How can a small protein cover a greasy patch while also satisfying the charged side chains around it? That is the problem posed by a largely helical site on a DUF6378 domain-containing protein from Alphaproteobacteria, approached here with a 92-residue minibinder.

Target sequence: MKAADFLSQVALIVRERGEVYGDPRANLGDTAARWSATLGHKVTPAQVCLCMVDLKMSRLKASPRHLDSLQDICGYISLLAEIVTD

Starting binder: MEPITFEEFRELLREAAEEGNELIDEFGEEEAMERLEQRAEEEPDPEAKEYLRAAAEAMRTFAGSFPSPDAQYLAAVMFLAVARRILRRRAQ

Folding the sequences together gives this model.
Amino acid sequence: MKAADFLSQVALIVRERGEVYGDPRANLGDTAARWSATLGHKVTPAQVCLCMVDLKMSRLKASPRHLDSLQDICGYISLLAEIVTD
Amino acid sequence: MEPITFEEFRELLREAAEEGNELIDEFGEEEAMERLEQRAEEEPDPEAKEYLRAAAEAMRTFAGSFPSPDAQYLAAVMFLAVARRILRRRAQ
């Protein structure tokens, strides 16, 4: 798969995920609020994105060809980009 | 639980995720969950035990389904990371 084709697939996944699971930014906000309460200090949605990338990188260390993790890393980075350019 | 920095939490999260992935790769999801439950039951520290139980419950609720997949798995990994931090601190 060429790099541009891969990026096109990620774009489709990001759109489809929003339709299936609801607004990704709202979901990140809810996660950030839950983590803030648990950890005892503020955690932002951008920080949650970084942690999700960490989680997917951990899967790639064991399985470097795991396509879902590759796609999800790009998806969370794209959501992070959306948050920080707002 | 004592406050932790975001960088400390990220390191604990990576460690917890690596442990979880290794258990799943070695034993499969069902056995990995059973081992987490056993670890929770055997943990003598009551605060760490509470978080280990929460991690096991999050994994069992999620097991065998494909819901919004990141939120529930992430909750389990977050609870495990908190438990690991508690135990690490008390070993010092």
């Amino acid at each position: 798969m060429k790099a541009a084709d891969f990026l096109s697939q990620v774009a489709l996944i990001v759109r489809e995920r929003g339709e299936v699971y609801g607004d990704p930014r709202a979901n990140l906000g809810d996660t950030a609020a839950r983590w803030s309460a648990t950890l005892g200090h503020k955690v932002t949605p951008a920080q949650v994105c970084l942690c999700m990338v960490d989680l997917k990188m951990s899967r790639l260390k064991a399985s470097p060809r795991h396509l879902d993790s590759l796609q999800d890393i790009c998806g969370y980075i794209s959501l992070l980009a959306e948050i920080v350019t707002d | 639980m004592e406050p932790i920095t975001f960088e400390e939490f990220r390191e604990l999260l990576r460690e917890a995720a690596e442990e979880g992935n290794e258990l799943i790769d070695e034993f499969g999801e069902e056995e990995a969950m059973e081992r987490l439950e056993q670890r929770a039951e055997e943990e003598p520290d009551p605060e760490a035990k509470e978080y280990l139980r929460a991690a096991a419950e999050a994994m069992r609720t999620f097991a065998g389904s494909f819901p919004s997949p990141d939120a529930q798995y992430l909750a389990a990994v977050m609870f495990l990371a908190v438990a690991r931090r508690i135990l690490r601190r008390r070993a010092q």

Binder helices 1 and 4 meet the target's nonpolar W35, L39, C51, M52 and L55, along with its charged R17, D54, K56 and K61. Each variant is compared with its parent, the best design so far. All structures and binding changes are computed predictions, not observations.

## Variant 1

Does the P67→D, V77→I variant bind more tightly or more loosely than the parent? Neither; it is predicted to bind about as well. Binder position 67 only grazes target Y21 with either residue, and I77 touches target L55 more lightly than valine does. The parent stays.

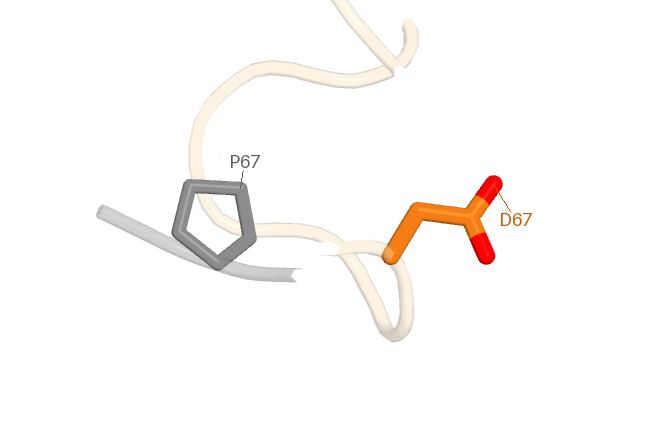
P67→D, with the old binder laid onto the new pose; old side chains are gray, new ones orange and target residues blue, though none is near enough to appear here. Throughout, dashed lines are the polar contacts of just the one model drawn; the text goes by what most predictions agree on, which may be fewer bonds.

## Variant 2

Would F6→H with R10→M be expected to raise or lower binding? Lower it greatly, most likely. In the parent, F6 rests against target Q47 and C51, and R10 forms a salt bridge with target D54. The variant cannot be placed reliably, so blaming lost packing and charge pairing is an inference.

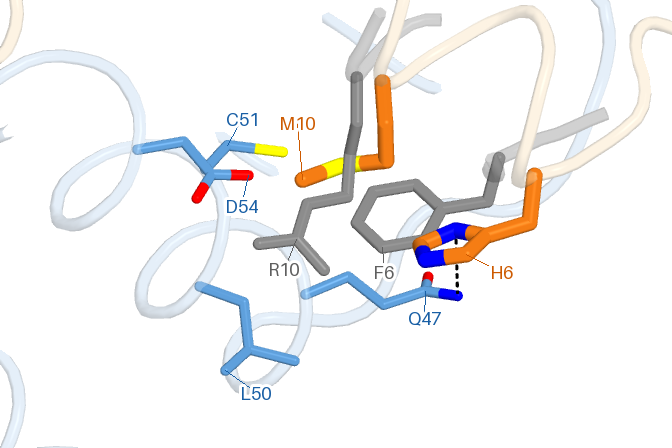
F6→H and R10→M with target Q47, L50, C51 and D54.

## Variant 3

Is the M78→A variant a stronger or weaker binder than the parent? Neither, about on par in the model. Alanine gives up methionine's contacts with target W35 and T38. Gains elsewhere may compensate: binder D25 pairs with target R59, and binder F66 meets target V14 and R17. The substitution is not kept here.

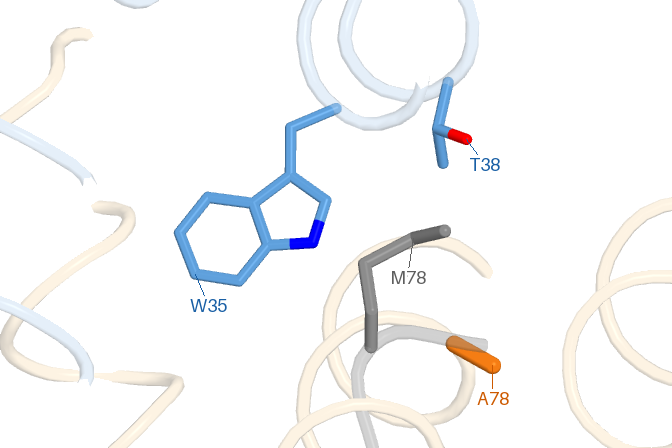
M78→A beside target W35 and T38.

## Variant 4

Do L13→F and M33→E tighten or loosen binding? They are predicted to tighten it, and both carry forward. Binder L13 contacts only target C51, whereas F13 also reaches W35 and L55. Binder R10 and A17 gain packing against target L50 and L55, respectively. Position 33 makes no lasting contact, so the ring's broader nonpolar coverage is the likelier explanation, though it is not tested alone.

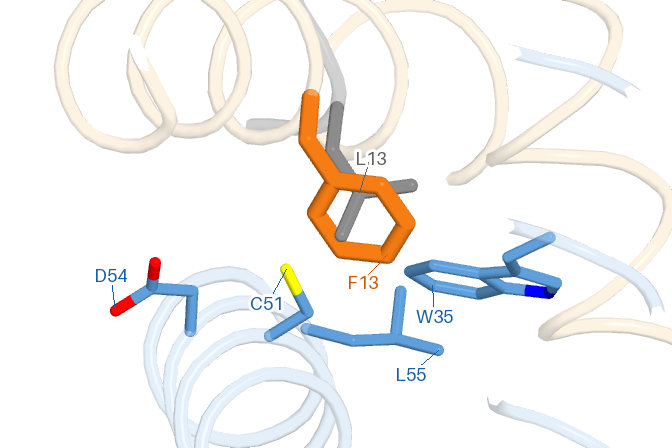
L13→F among target W35, C51, D54 and L55.

## Variant 5

Relative to the parent, would A17→V with L74→I raise or lower binding? Lower it, the model predicts. Binder position 17 still meets target L55, and position 74 still meets target W35 and M52, while binder R10 loses packing against target D54. Side chains branched near the backbone may suit these helices poorly, but the contacts offer no clear explanation.

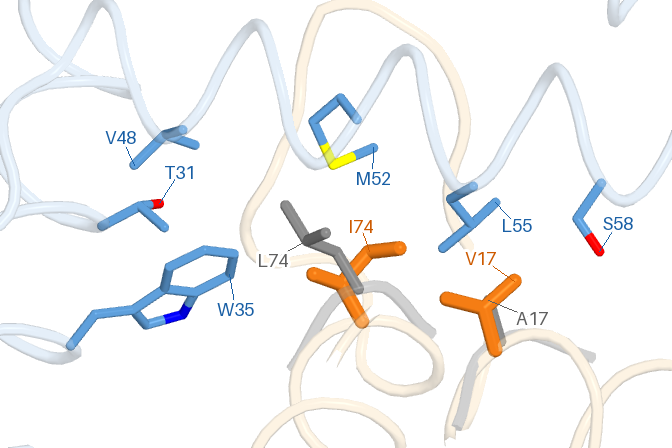
A17→V and L74→I with target W35, M52, L55 and their neighbors.

## Variant 6

Is the A71→F variant a stronger or weaker binder? Stronger, by prediction, and it becomes the parent. Alanine has no consistent partner, while phenylalanine reaches target N27, L28 and M52, apparently covering unused surface. Next door, binder D70 regains packing against target M52 and a hydrogen bond to target Y76.

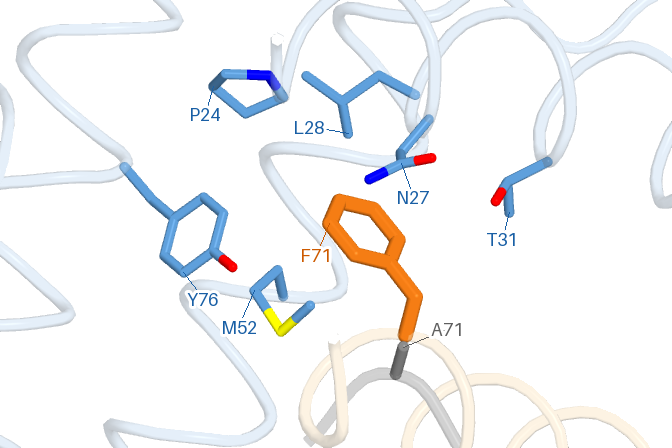
A71→F among target P24, N27, L28, T31, M52 and Y76.

## Variant 7

Does the E18→D, Y73→L variant bind more tightly or more loosely? More tightly in the model, so both substitutions are kept. The shorter D18 retains the salt bridge to target K61 and the backbone hydrogen bond with target S58, and adds a side-chain bond to that serine. L73 covers target L55 as tyrosine does. Elsewhere, binder A17, D25 and L74 gain contacts with target S58, R59 and C51, respectively. A better polar fit is plausible, but either substitution could be responsible.

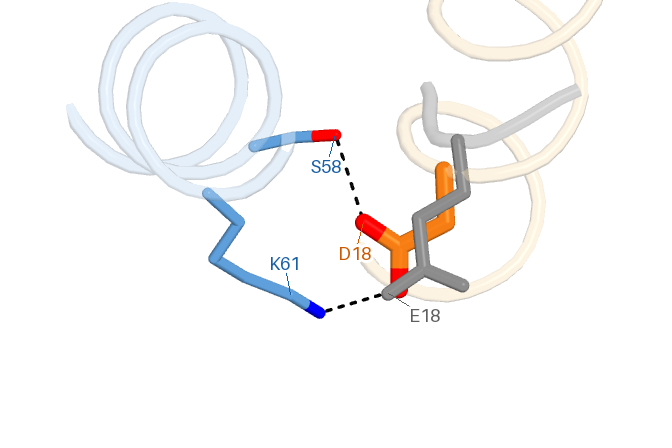
E18→D beside target S58 and K61.

## Variant 8

Would F6→S with R14→K be expected to raise or lower binding? Lower it, most likely. The small, polar serine loses the ring's hold on target Q47 and C51. Lysine still lies against target D54 but lacks arginine's salt bridge, despite having the same charge. Either loss could matter.

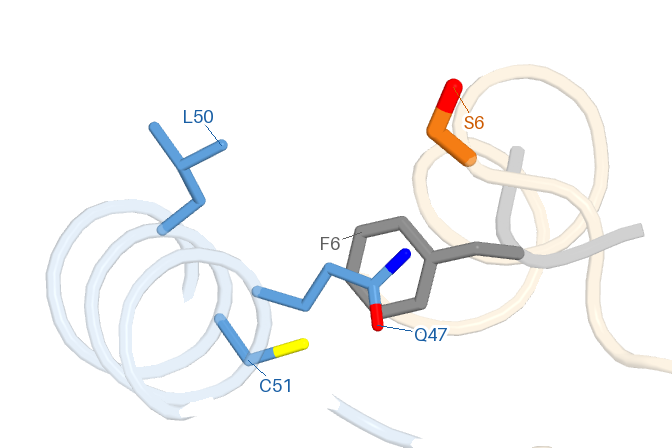
F6→S near target Q47, L50 and C51.

## Variant 9

Is the T5→G, M78→A variant stronger or weaker than the parent? Stronger, as computed, and both substitutions carry forward. A78 keeps contact with target W35 but releases T38 and L39. G5 newly brushes target H41, binder P3 meets target G40, and binder I4 trades its hydrogen bond to target H41 for packing and a backbone-to-backbone bond with L39. Glycine's flexibility and the space methionine vacates may let this loop settle. M78→A alone is neutral in an earlier parent, which leaves the credit here unresolved.

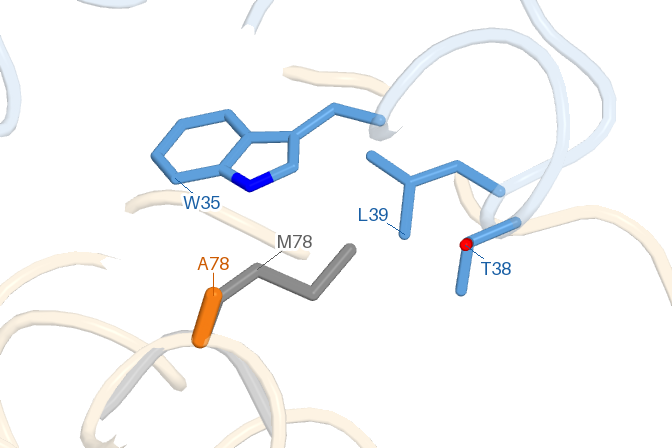
M78→A with target W35, T38 and L39.

## Variant 10

Do N21→S and Y51→Q make binding tighter or looser? Far looser, the model predicts. Binder N21 hydrogen-bonds to target S58 and the L55 backbone and leans on R59; serine bonds only to the R59 backbone. Q51 keeps little of tyrosine's contact with target T38. The binder shifts and its loop lets go of target L39 and G40, suggesting that one or both original residues help position it.

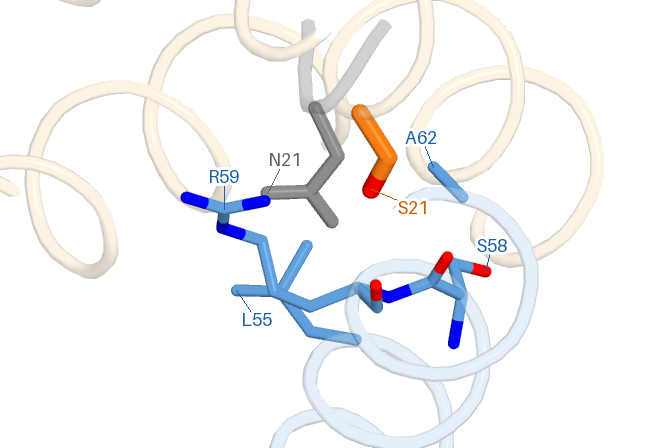
N21→S with target L55, S58, R59 and A62.

## Variant 11

Would I24→Y raise or lower binding? Neither; predicted binding is about unchanged. Neither side chain engages the target consistently, so the ring apparently adds nothing, and the parent stays.

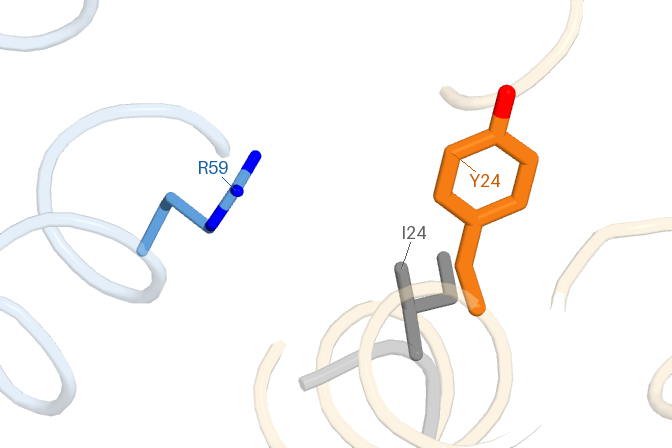
I24→Y near target R59.

## Variant 12

Is the P67→V variant a stronger or weaker binder? Neither, about on par by prediction. Proline's contact with target N27 gives way to a glancing one between valine and target Y21. As with aspartate earlier, this loop position seems tolerant. The parent is retained.

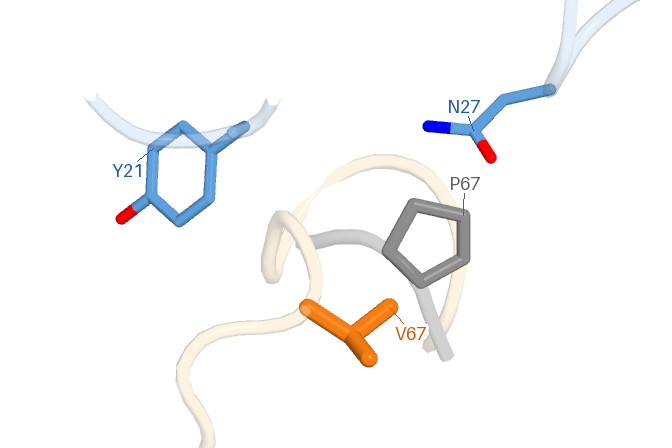
P67→V with target Y21 and N27.

## Variant 13

Does the S68→Q, V82→A variant bind more tightly or more loosely? Much more loosely in the model. Binder position 68 still meets target Y21, but its neighbors P67 and P69 lose their contacts with target N27 and Y21. A82 skims target L39, where valine skims T38 as well. The longer glutamine may disturb the loop, though these modest changes hardly explain so large a drop.

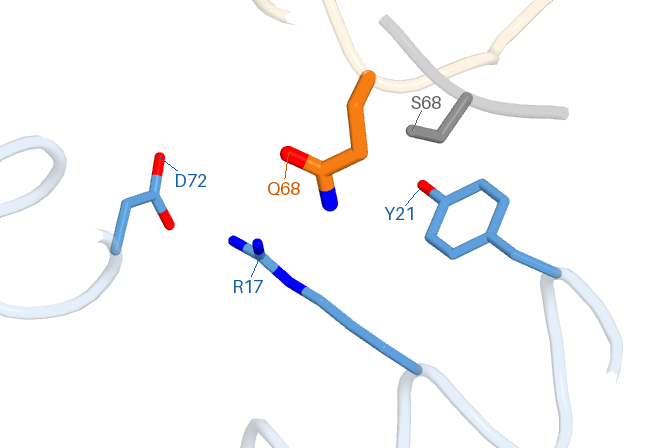
S68→Q among target R17, Y21 and D72.

## Variant 14

Would F9→W with A17→L be expected to raise or lower binding? Lower it sharply, most likely. W9 keeps phenylalanine's contacts with target W35 and L39, and L17 spreads from target L55 onto D54 and S58. Meanwhile, binder F13 loses target D54 and L55, suggesting that extra bulk crowds out a well-placed neighbor.

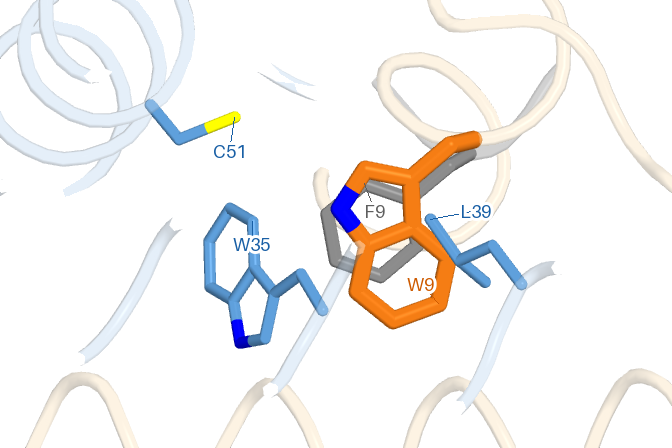
F9→W with target W35, L39 and C51.

## Variant 15

Is the F13→Y, V77→P variant stronger or weaker than the parent? Weaker, as modelled. Y13 retains target W35, C51 and L55 but loses D54, while P77 presses closer to target L55. The binder shifts, and its D70 loses target M52 and the salt bridge to K56. Proline may distort helix 4, or the tyrosine hydroxyl may sit poorly in nonpolar surroundings.

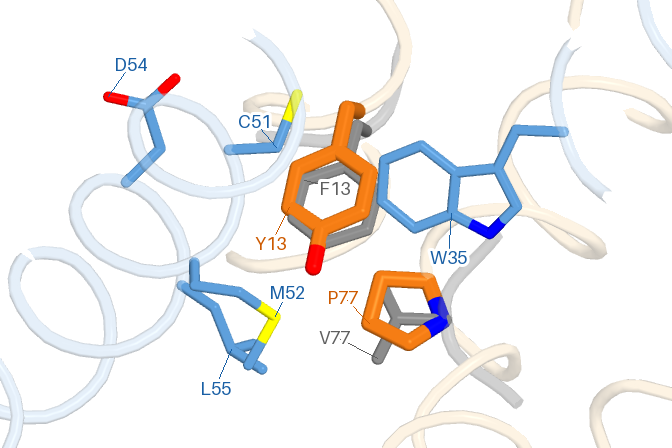
F13→Y and V77→P with target W35, C51, M52, D54 and L55.

## Variant 16

Do D18→S and S68→D tighten or loosen binding? Neither; the variant is predicted to bind about as well, and the parent stays. S18 keeps only the backbone bond with target S58, losing the side-chain bond and the salt bridge to target K61. D68 still meets target Y21, and binder F66 replaces P67 against target N27. Either that salt bridge is dispensable or other changes offset its loss.

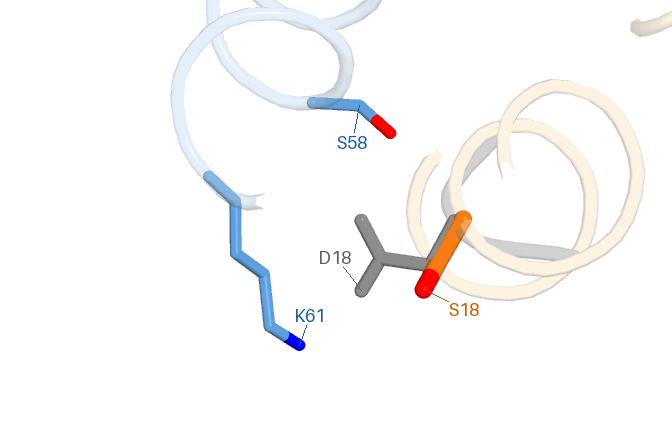
D18→S beside target S58 and K61.

## Variant 17

Would F9→Y with F13→P raise or lower binding? Lower it greatly, by prediction. The parent's two rings together cover target W35, L39, C51, D54 and L55. No trustworthy arrangement emerges for the variant, but proline removes a ring and probably disrupts helix 1, while tyrosine brings a hydroxyl to a greasy surface.

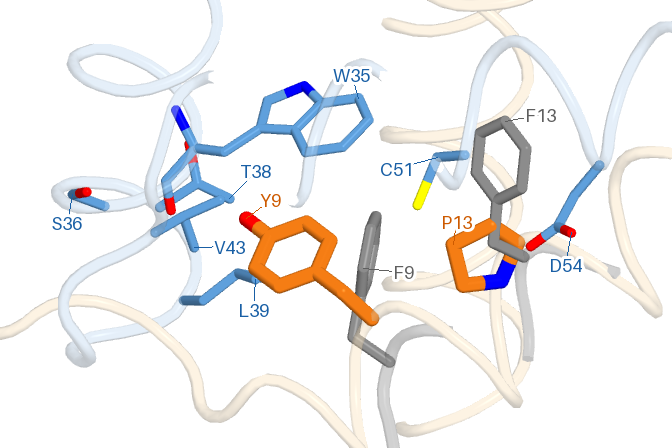
F9→Y and F13→P, laid onto the parent's pose, near target W35, L39, C51 and D54.

## Variant 18

Is the F9→K, R14→H variant a stronger or weaker binder? Far weaker in the model, which finds no dependable placement for it. Lysine would put a charge where phenylalanine covers target W35 and L39. Histidine, shorter and mostly neutral, is unlikely to reproduce arginine's salt bridge with target D54.

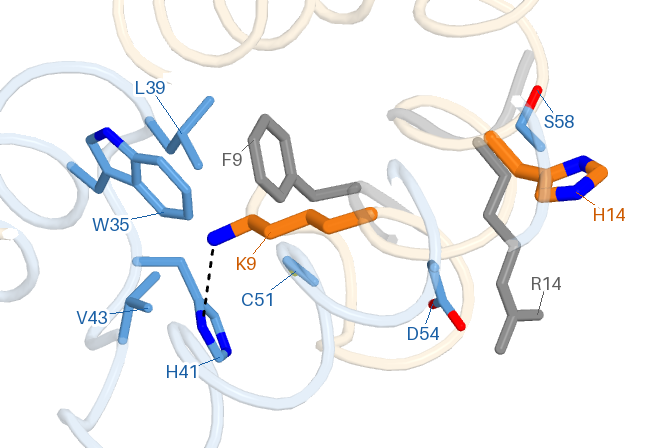
F9→K and R14→H with target W35, L39, D54 and their neighbors.

## Variant 19

Does the M1→L, D70→Y variant bind more tightly or more loosely? Far more loosely, the model predicts. Binder D70 forms salt bridges with target R17 and K56, hydrogen-bonds to Y76 and lies against M52. Tyrosine keeps none of this, and the binder shifts. Position 1 loses only a faint contact with target T38, so the missing carboxylate is the likelier cause.

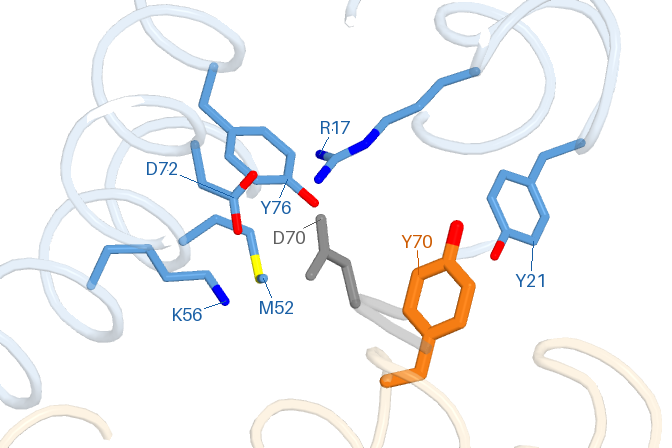
D70→Y among target R17, Y21, M52, K56, D72 and Y76.

## What this target wants

The best design is variant 9, predicted to bind far better than the start. It carries T5→G, L13→F, E18→D, M33→E, A71→F, Y73→L and M78→A.

Final binder: MEPIGFEEFRELFREAADEGNELIDEFGEEEAEERLEQRAEEEPDPEAKEYLRAAAEAMRTFAGSFPSPDFQLLAAVAFLAVARRILRRRAQ

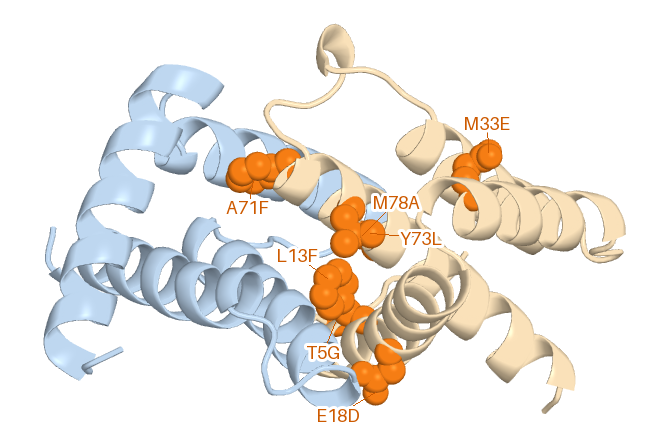
The final complex, with the target pale blue, the binder pale orange and side chains that differ from the start as orange spheres.

The predictions favor a nonpolar center, with binder F6, F9, F13, L73 and L74 covering the target surface around W35, C51 and L55. Binder F71, the only improvement made by a lone substitution, extends that cover toward target N27 and L28.

Around the rim, they favor matched polar partners: binder R10 and R14 for target D54, binder D70 for target R17, K56 and Y76, and binder N21 and the apparently more replaceable D18 for target S58. The best design also has small residues at binder positions 5, 17 and 78, while positions 24 and 67 tolerate the substitutions tried.

The predictions disfavor prolines within the contacting helices, polar replacements for the phenylalanines, added bulk around binder position 17 and loss of the charge pairs at positions 10, 14 and 70. These warnings all come from paired substitutions, so each one's individual cost remains an inference.